Biochemist: The target is the Helicobacter RQC P-site tRNA stabilizing factor: MRIDKFLQSVGLVKRRVLATDMCNVGAVWLNGSCAKASKEVKAGDTISLHYLKGIEEYTILQIPALKNVPRKDTHLYIAPKTKE

The starting minibinder is: SAEEIRQLMAVSYLRAKKGGISRREADEILAEAKEMMEELPPEERREMEEEIEEFAREIERYASD

Predicted structure:
């Protein structure tokens, strides 16, 4: 699954166009490297979203089969690297 | 949503940092962010207002130069 589609599917970015823009400007990193929107992701990967005030990191637990994962099920697909 | 506003600001900031931004473009982005903030629940608006003000200061560094 493309990283831009993944971001939209799990609800980290609501619109796929915005997810693609974030990749194009270097706001999306995969396993420590800047990711193109077309880069494919797999379970175990780490996604970093670069915001003005900081970086939010997530571990991919599994790749969704659905186009849009229900909000209540997001925890099955991503786990935040919270704290600190 | 607040997260969409943060994502818009992140994209705009990184574009401005890489390639600069006109004052008109900066004003348009700020206006859009403020408009989206007005659709947020009141509880979220105060925090978002502070974030937009910080964004405005940061993006000004790259405007018209």
């Amino acid at each position: 699954m493309r990283i831009d589609k993944f971001l939209q599917s799990v609800g980290l970015v609501k619109r796929r166009v915005l997810a693609t823009d974030m990749c194009n400007v270097g706001a999306v990193w995969l396993n420590g490297s800047c990711a193109k929107a077309s880069k494919e992701v797999k379970a175990g990967d780490t996604i970093s979203l670069h915001y003005l005030k900081g970086i939010e990191e997530y571990t991919i637990l599994q790749i969704p089969a659905l186009k849009n994962v229900p909000r209540k099920d997001t925890h099955l697909y991503i786990a935040p690297k919270t704290k600190e | 949503s607040a997260e969409e506003i943060r994502q818009l600001m992140a994209v705009s900031y990184l574009r401005a940092k890489k390639g600069g931004i006109s004052r008109r473009e900066a004003d348009e982005i700020l206006a859009e962010a403020k408009e989206m903030m007005e659709e947020l629940p009141p509880e979220e608006r105060r925090e978002m207002e502070e974030e937009i003000e910080e964004f405005a200061r940061e993006i000004e560094r790259y405007a018209s130069d």

How does it sit?

Structural biologist: The structures and binding outcomes here are all computed, not measured. The binder's first helix lies across target Met22, Val25, Tyr51 and Leu52, with binder Gln7 hydrogen-bonding to target Tyr51 and the Leu12 backbone. Binder Glu4 and Arg15 form salt bridges with target Arg15 and Asp21, respectively, while the third helix reaches target Leu52 and Lys53. This is our first template, meaning the best design so far.

Biochemist: How do you rate a binder with glutamine in place of Glu4, tyrosine in place of Gln7 and isoleucine in place of Arg15?

Structural biologist: The change is predicted to be very harmful. No reliable bound arrangement emerges. These replacements remove the charges behind two salt bridges and put a ring where Gln7 fits closely, but their effects can't be separated.

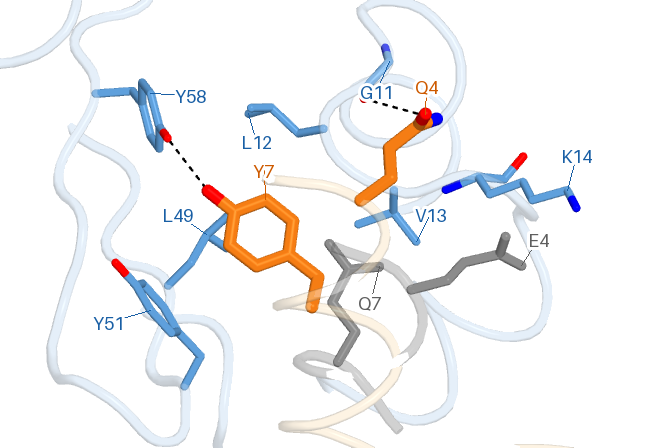
Tyrosine replacing Gln7 and glutamine replacing Glu4 near target Leu12, Val13 and Tyr51, with old side chains gray, new ones orange and target residues blue. In every panel, a dashed line is a polar contact in that particular model; the discussion ignores those that don't recur across predictions.

Biochemist: Is binding lower or higher with tryptophan in place of both Tyr13 and Leu14, and valine in place of Phe55?

Structural biologist: Lower, by prediction. Trp13 still rests on target Leu52, and Trp14 adds contacts with target Gly26 and His50, but Val55 only grazes Leu52. Losing the third helix's aromatic cover may outweigh the gains.

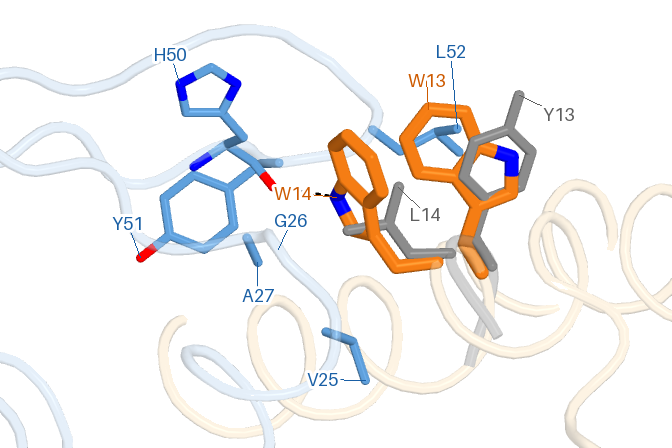
Tryptophans replacing Leu14 and Tyr13 near target Val25, His50 and Leu52.

Biochemist: Consider glutamine in place of Glu3 and isoleucine in place of Ala10. Does that raise, lower or preserve binding?

Structural biologist: It raises predicted binding, and this candidate becomes the template. Ala10, on the first helix, scarcely reaches the target, whereas Ile10 nestles against target Ala27, Tyr51 and Leu52, plausibly filling a hydrophobic gap. Gln3 keeps the hydrogen bond to target Tyr51 and adds packing there, so either replacement may contribute.

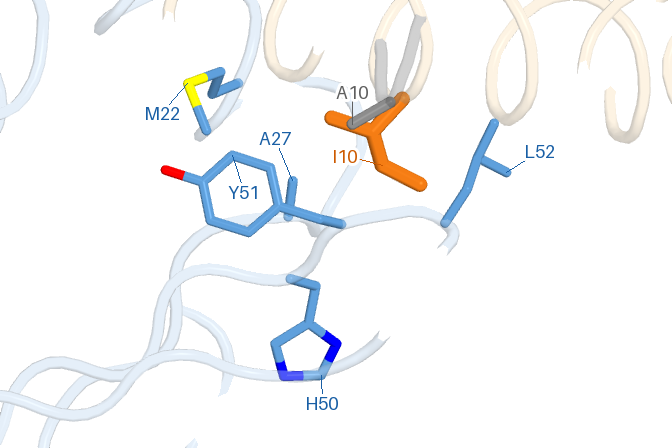
Isoleucine replacing Ala10 near target Ala27, Tyr51 and Leu52.

Biochemist: Does affinity go up or down with tyrosine in place of Arg15, aspartate in place of Glu47 and threonine in place of Phe55?

Structural biologist: Down, as modelled. Tyr15 still touches target Val25 but loses the salt bridge to target Asp21. On the third helix, the shorter Asp47 loses the bridge to target Lys53, while Thr55 still meets target Leu52. The missing charge pairs are a plausible cause.

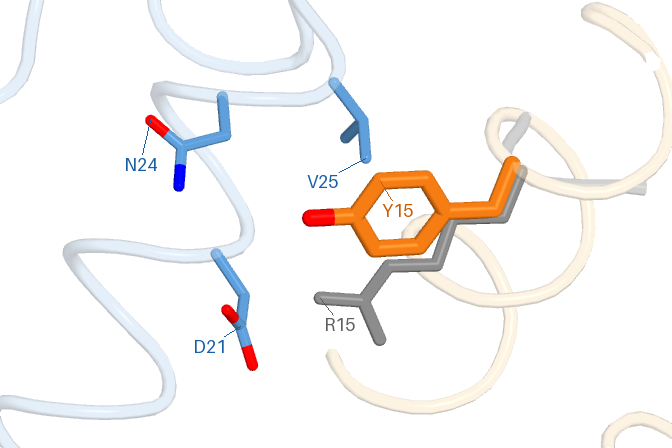
Tyrosine replacing binder Arg15 near target Asp21 and Val25.

Biochemist: Is the candidate with tryptophan in place of Glu4 and leucine in place of Ile10 a poorer or better binder than the template?

Structural biologist: A far poorer one, in the prediction, with no dependable placement on the target. Tryptophan cannot keep the salt bridge to target Arg15, and leucine branches differently from isoleucine, so either charge or shape could matter.

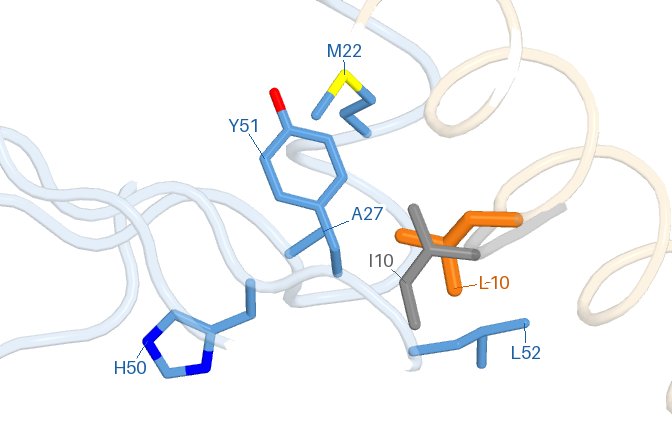
Leucine replacing Ile10 near target Ala27, Tyr51 and Leu52.

Biochemist: How do you rate alanine in place of Glu53 and histidine in place of Ser64?

Structural biologist: Most likely neutral for predicted binding, so the template stays. Position 53 is on the third helix and 64 in the tail, and neither makes lasting contact with the target before or after.

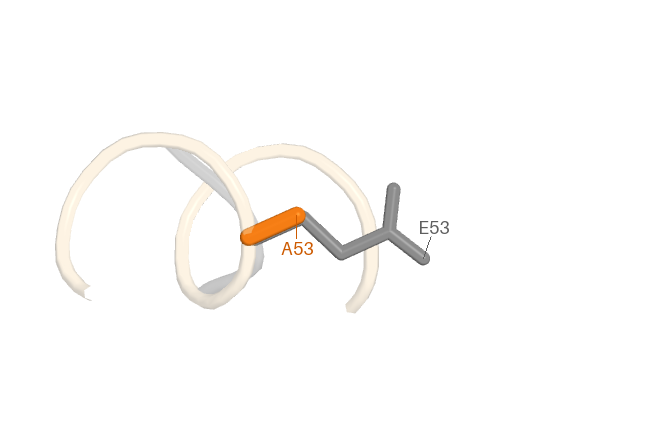
Alanine replacing Glu53, with no target residue near enough to draw.

Biochemist: Is binding lower or higher with phenylalanine in place of Ile10 and glutamine in place of Glu47?

Structural biologist: Much lower, as computed. Phe10 keeps isoleucine's partners and adds target His50, but binder Phe55 comes off target Leu52, suggesting that the ring crowds this patch. Gln47 gives up the bridge to target Lys53, although binder Glu54 takes it over.

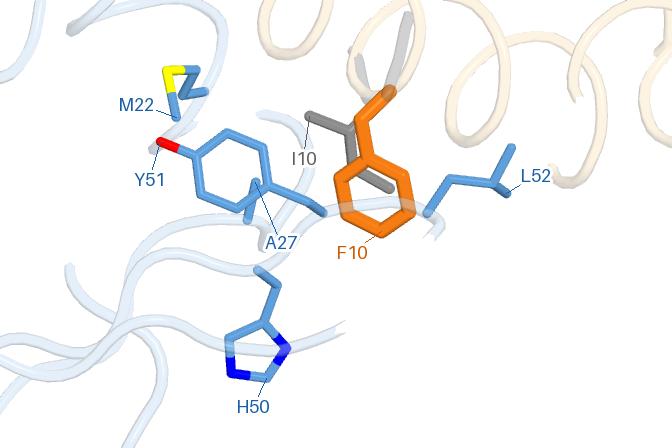
Phenylalanine replacing Ile10 near target His50, Tyr51 and Leu52.

Biochemist: Consider tryptophan in place of Ile10, tyrosine in place of Val11 and alanine in place of Lys18. What happens to binding?

Structural biologist: It is predicted to fall sharply, and the complex is too uncertain to read. In the template, Val11 sits against target Asp21, Met22 and Val25, while Lys18 only brushes target Asn24. Two large rings in the middle of the interface may simply not fit.

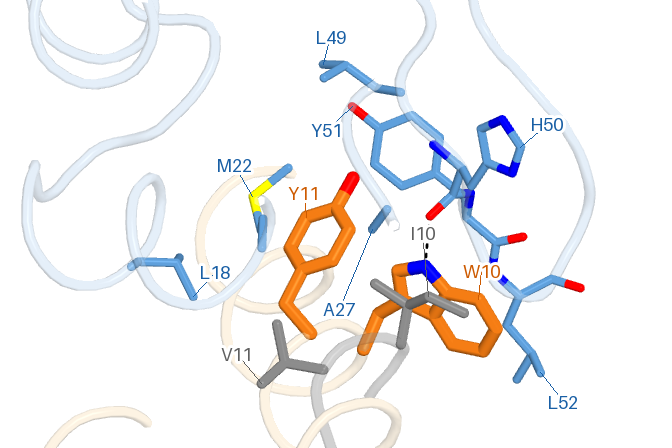
Tyrosine replacing Val11 and tryptophan replacing Ile10 near target Met22 and Tyr51.

Biochemist: Which way does affinity move with tyrosine in place of Glu4, phenylalanine in place of Arg6 and tryptophan in place of Glu47?

Structural biologist: Far down, by prediction. Phe6 lies on target Tyr51 as arginine does. Tyr4 trades the bridge to target Arg15 for contact with target Lys14 and Leu18, and Trp47 leans on target Lys53 without pairing its charge. Aromatic packing seems a poor substitute for salt bridges here.

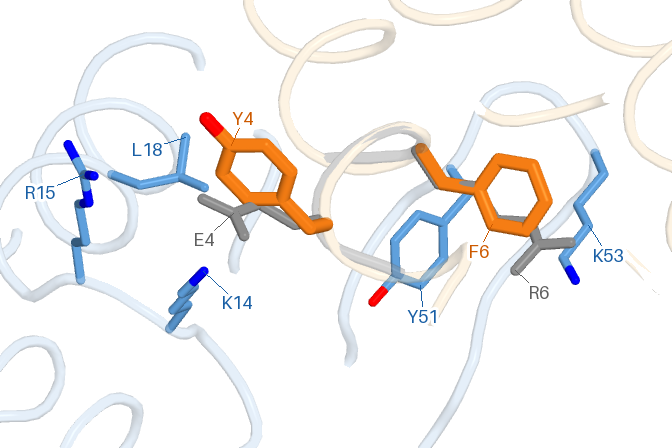
Tyrosine replacing Glu4 and phenylalanine replacing Arg6 near target Lys14, Arg15 and Tyr51.

Biochemist: With phenylalanine in place of Gln7, tyrosine in place of Ile10 and tryptophan in place of Tyr13, is the candidate poorer or better?

Structural biologist: It is expected to bind far more poorly. All three rings touch the target, but Phe7 cannot make glutamine's hydrogen bonds. Binder Gln3 also loses its hydrogen bond to target Tyr51, and binder Glu4 its salt bridge, so the added bulk may shift the helix.

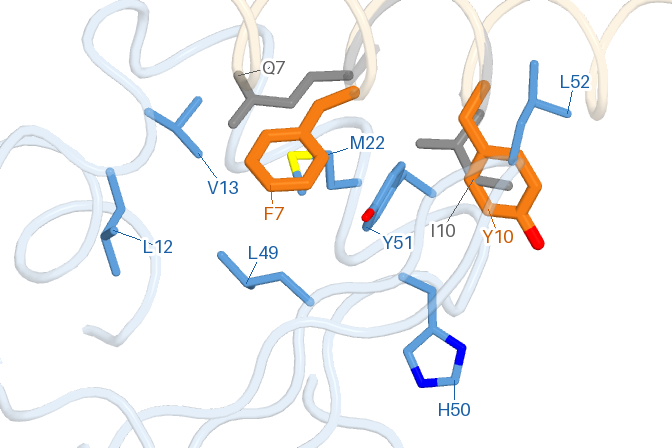
Phenylalanine replacing Gln7 and tyrosine replacing Ile10 near target Val13, Met22 and Tyr51.

Biochemist: How do you rate arginine in place of Gln3, threonine in place of Ile10 and isoleucine in place of Met48?

Structural biologist: Most likely harmful, according to the prediction. Arg3 leaves target Tyr51 for Leu12. Thr10 hydrogen-bonds to the backbone of target Leu52 but packs only against target Tyr51, perhaps being too small and polar for this patch. Position 48 has no stable contact either way.

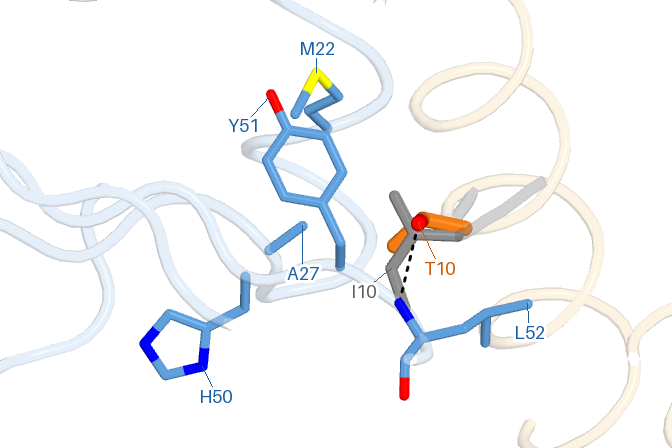
Threonine replacing Ile10 near target Ala27, Tyr51 and Leu52.

Biochemist: Does tyrosine in place of both Gln7 and Glu47 push affinity up or down?

Structural biologist: Steeply down, as modelled. Tyr7 keeps the backbone hydrogen bond to target Leu12 but loses target Tyr51, and Tyr47 no longer engages target Lys53. Binder Glu4 also loses its bridge, and Ile10 its contact with target Leu52. The larger residue at position 7 may unsettle its neighbours.

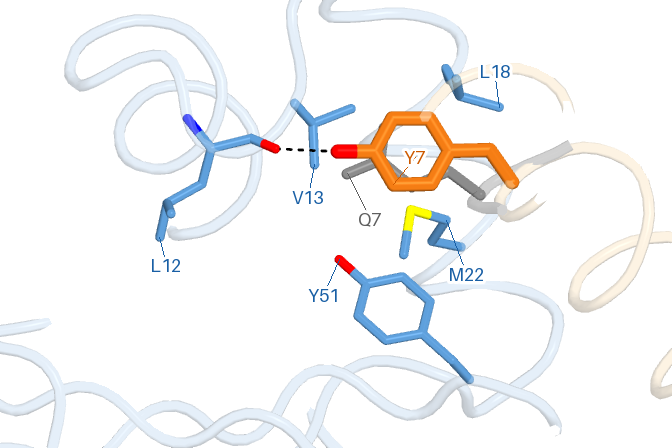
Tyrosine replacing Gln7 near target Leu12, Met22 and Tyr51.

Biochemist: Is binding lower or higher with tyrosine in place of Arg6 and arginine in place of both Ile10 and Glu47?

Structural biologist: Predicted binding is much lower, with no trustworthy pose. Judging from the template, Arg10 would bring charge into a hydrophobic patch, and Arg47 could repel target Lys53.

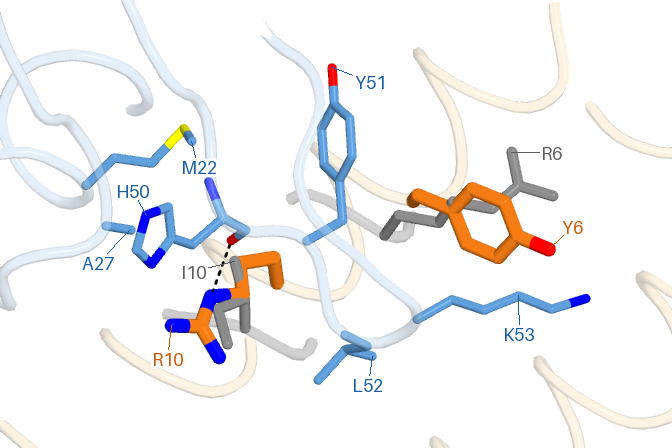
Arginine replacing Ile10 and tyrosine replacing Arg6 near target Tyr51, Leu52 and Lys53.

Biochemist: Consider methionine in place of Ile10, leucine in place of Val11 and asparagine in place of Glu47. Is binding raised, lowered or preserved?

Structural biologist: Greatly lowered, as computed, and the binder's position is unresolved. Positions 10 and 11 stay hydrophobic, which hints that their shape matters too, although the lost charge at 47 could share the responsibility.

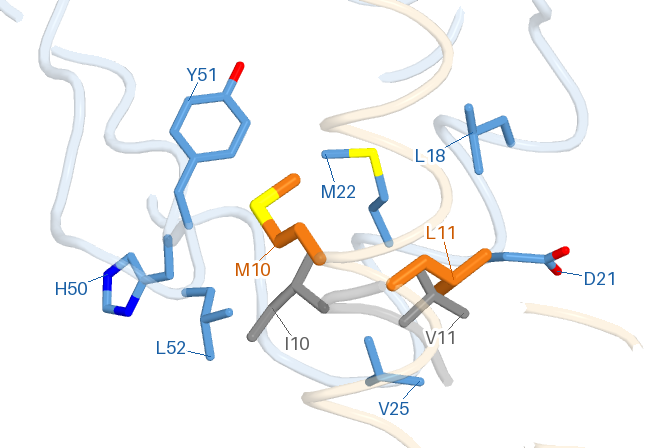
Methionine replacing Ile10 and leucine replacing Val11 near target Met22, Val25 and Tyr51.

Biochemist: With isoleucine in place of Leu8, arginine in place of Gly19 and asparagine in place of Asp27, is the candidate poorer or better?

Structural biologist: It is a better predicted binder and becomes the template. Leu8 has no steady partner, whereas Ile8 settles against target Leu18, plausibly extending the first helix's hydrophobic face. Positions 19 and 27 stay clear of the target, but could help indirectly, since arginine suits a helix better than glycine does.

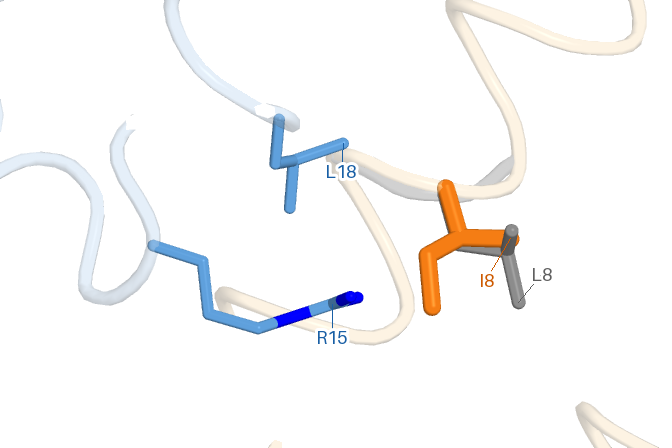
Isoleucine replacing Leu8 near target Arg15 and Leu18.

Biochemist: How do you rate arginine in place of Lys18, leucine in place of Ala33 and methionine in place of Glu58?

Structural biologist: Most likely neutral, by prediction, so the template stays. Arg18 gains a hydrogen bond to the backbone of target Val25, Met58 reaches target Leu52, and Leu33, on the second helix, has no target partner. Binder Leu14 loses target Ala27, which may offset the gains.

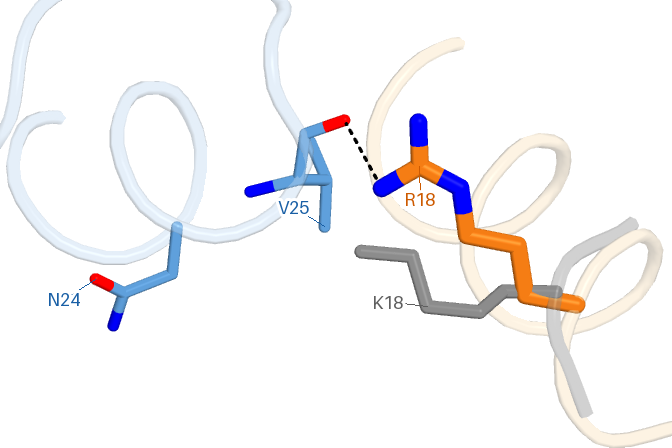
Arginine replacing Lys18 near target Asn24 and Val25.

Biochemist: Which design is best overall?

Structural biologist: The one carrying Gln3, Ile8, Ile10, Arg19 and Asn27. It has a confidently modelled interface and is predicted to bind far better than the start: SAQEIRQIMIVSYLRAKKRGISRREANEILAEAKEMMEELPPEERREMEEEIEEFAREIERYASD

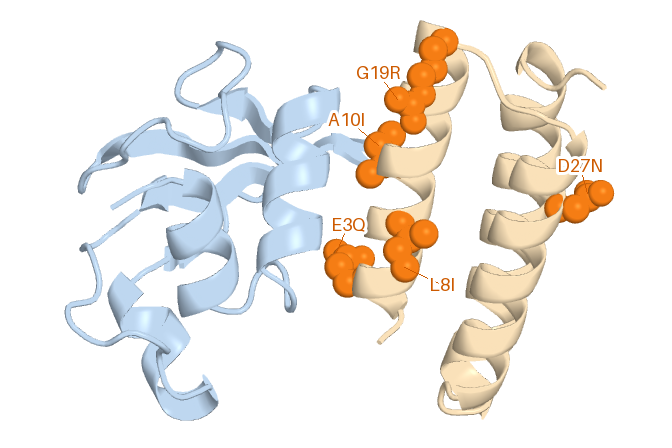
The final complex, with the target pale blue, the binder pale orange and side chains that differ from the start as orange spheres.

Biochemist: What does this target want from a binder?

Structural biologist: The predictions favor a helix with compact hydrophobic side chains: Ile10 against target Ala27, Tyr51 and Leu52, Val11 and Leu14 around target Val25, and Ile8 on target Leu18. Among them, Gln7 hydrogen-bonds to target Tyr51 and the Leu12 backbone. Binder Gln3 and Arg6 also touch that tyrosine, while Tyr13 and Phe55 cover target Leu52.

Around this core, they favor complementary charges: binder Glu4 for target Arg15, binder Arg15 for target Asp21, and a third-helix glutamate for target Lys53, which is Glu54 in the final design.

Because replacements come in groups, individual preferences remain inferences. Still, the predictions argue against rings at positions 7, 10 and 11, against exchanging Ile10 for a polar or differently shaped residue, and against giving up salt bridges for extra bulk.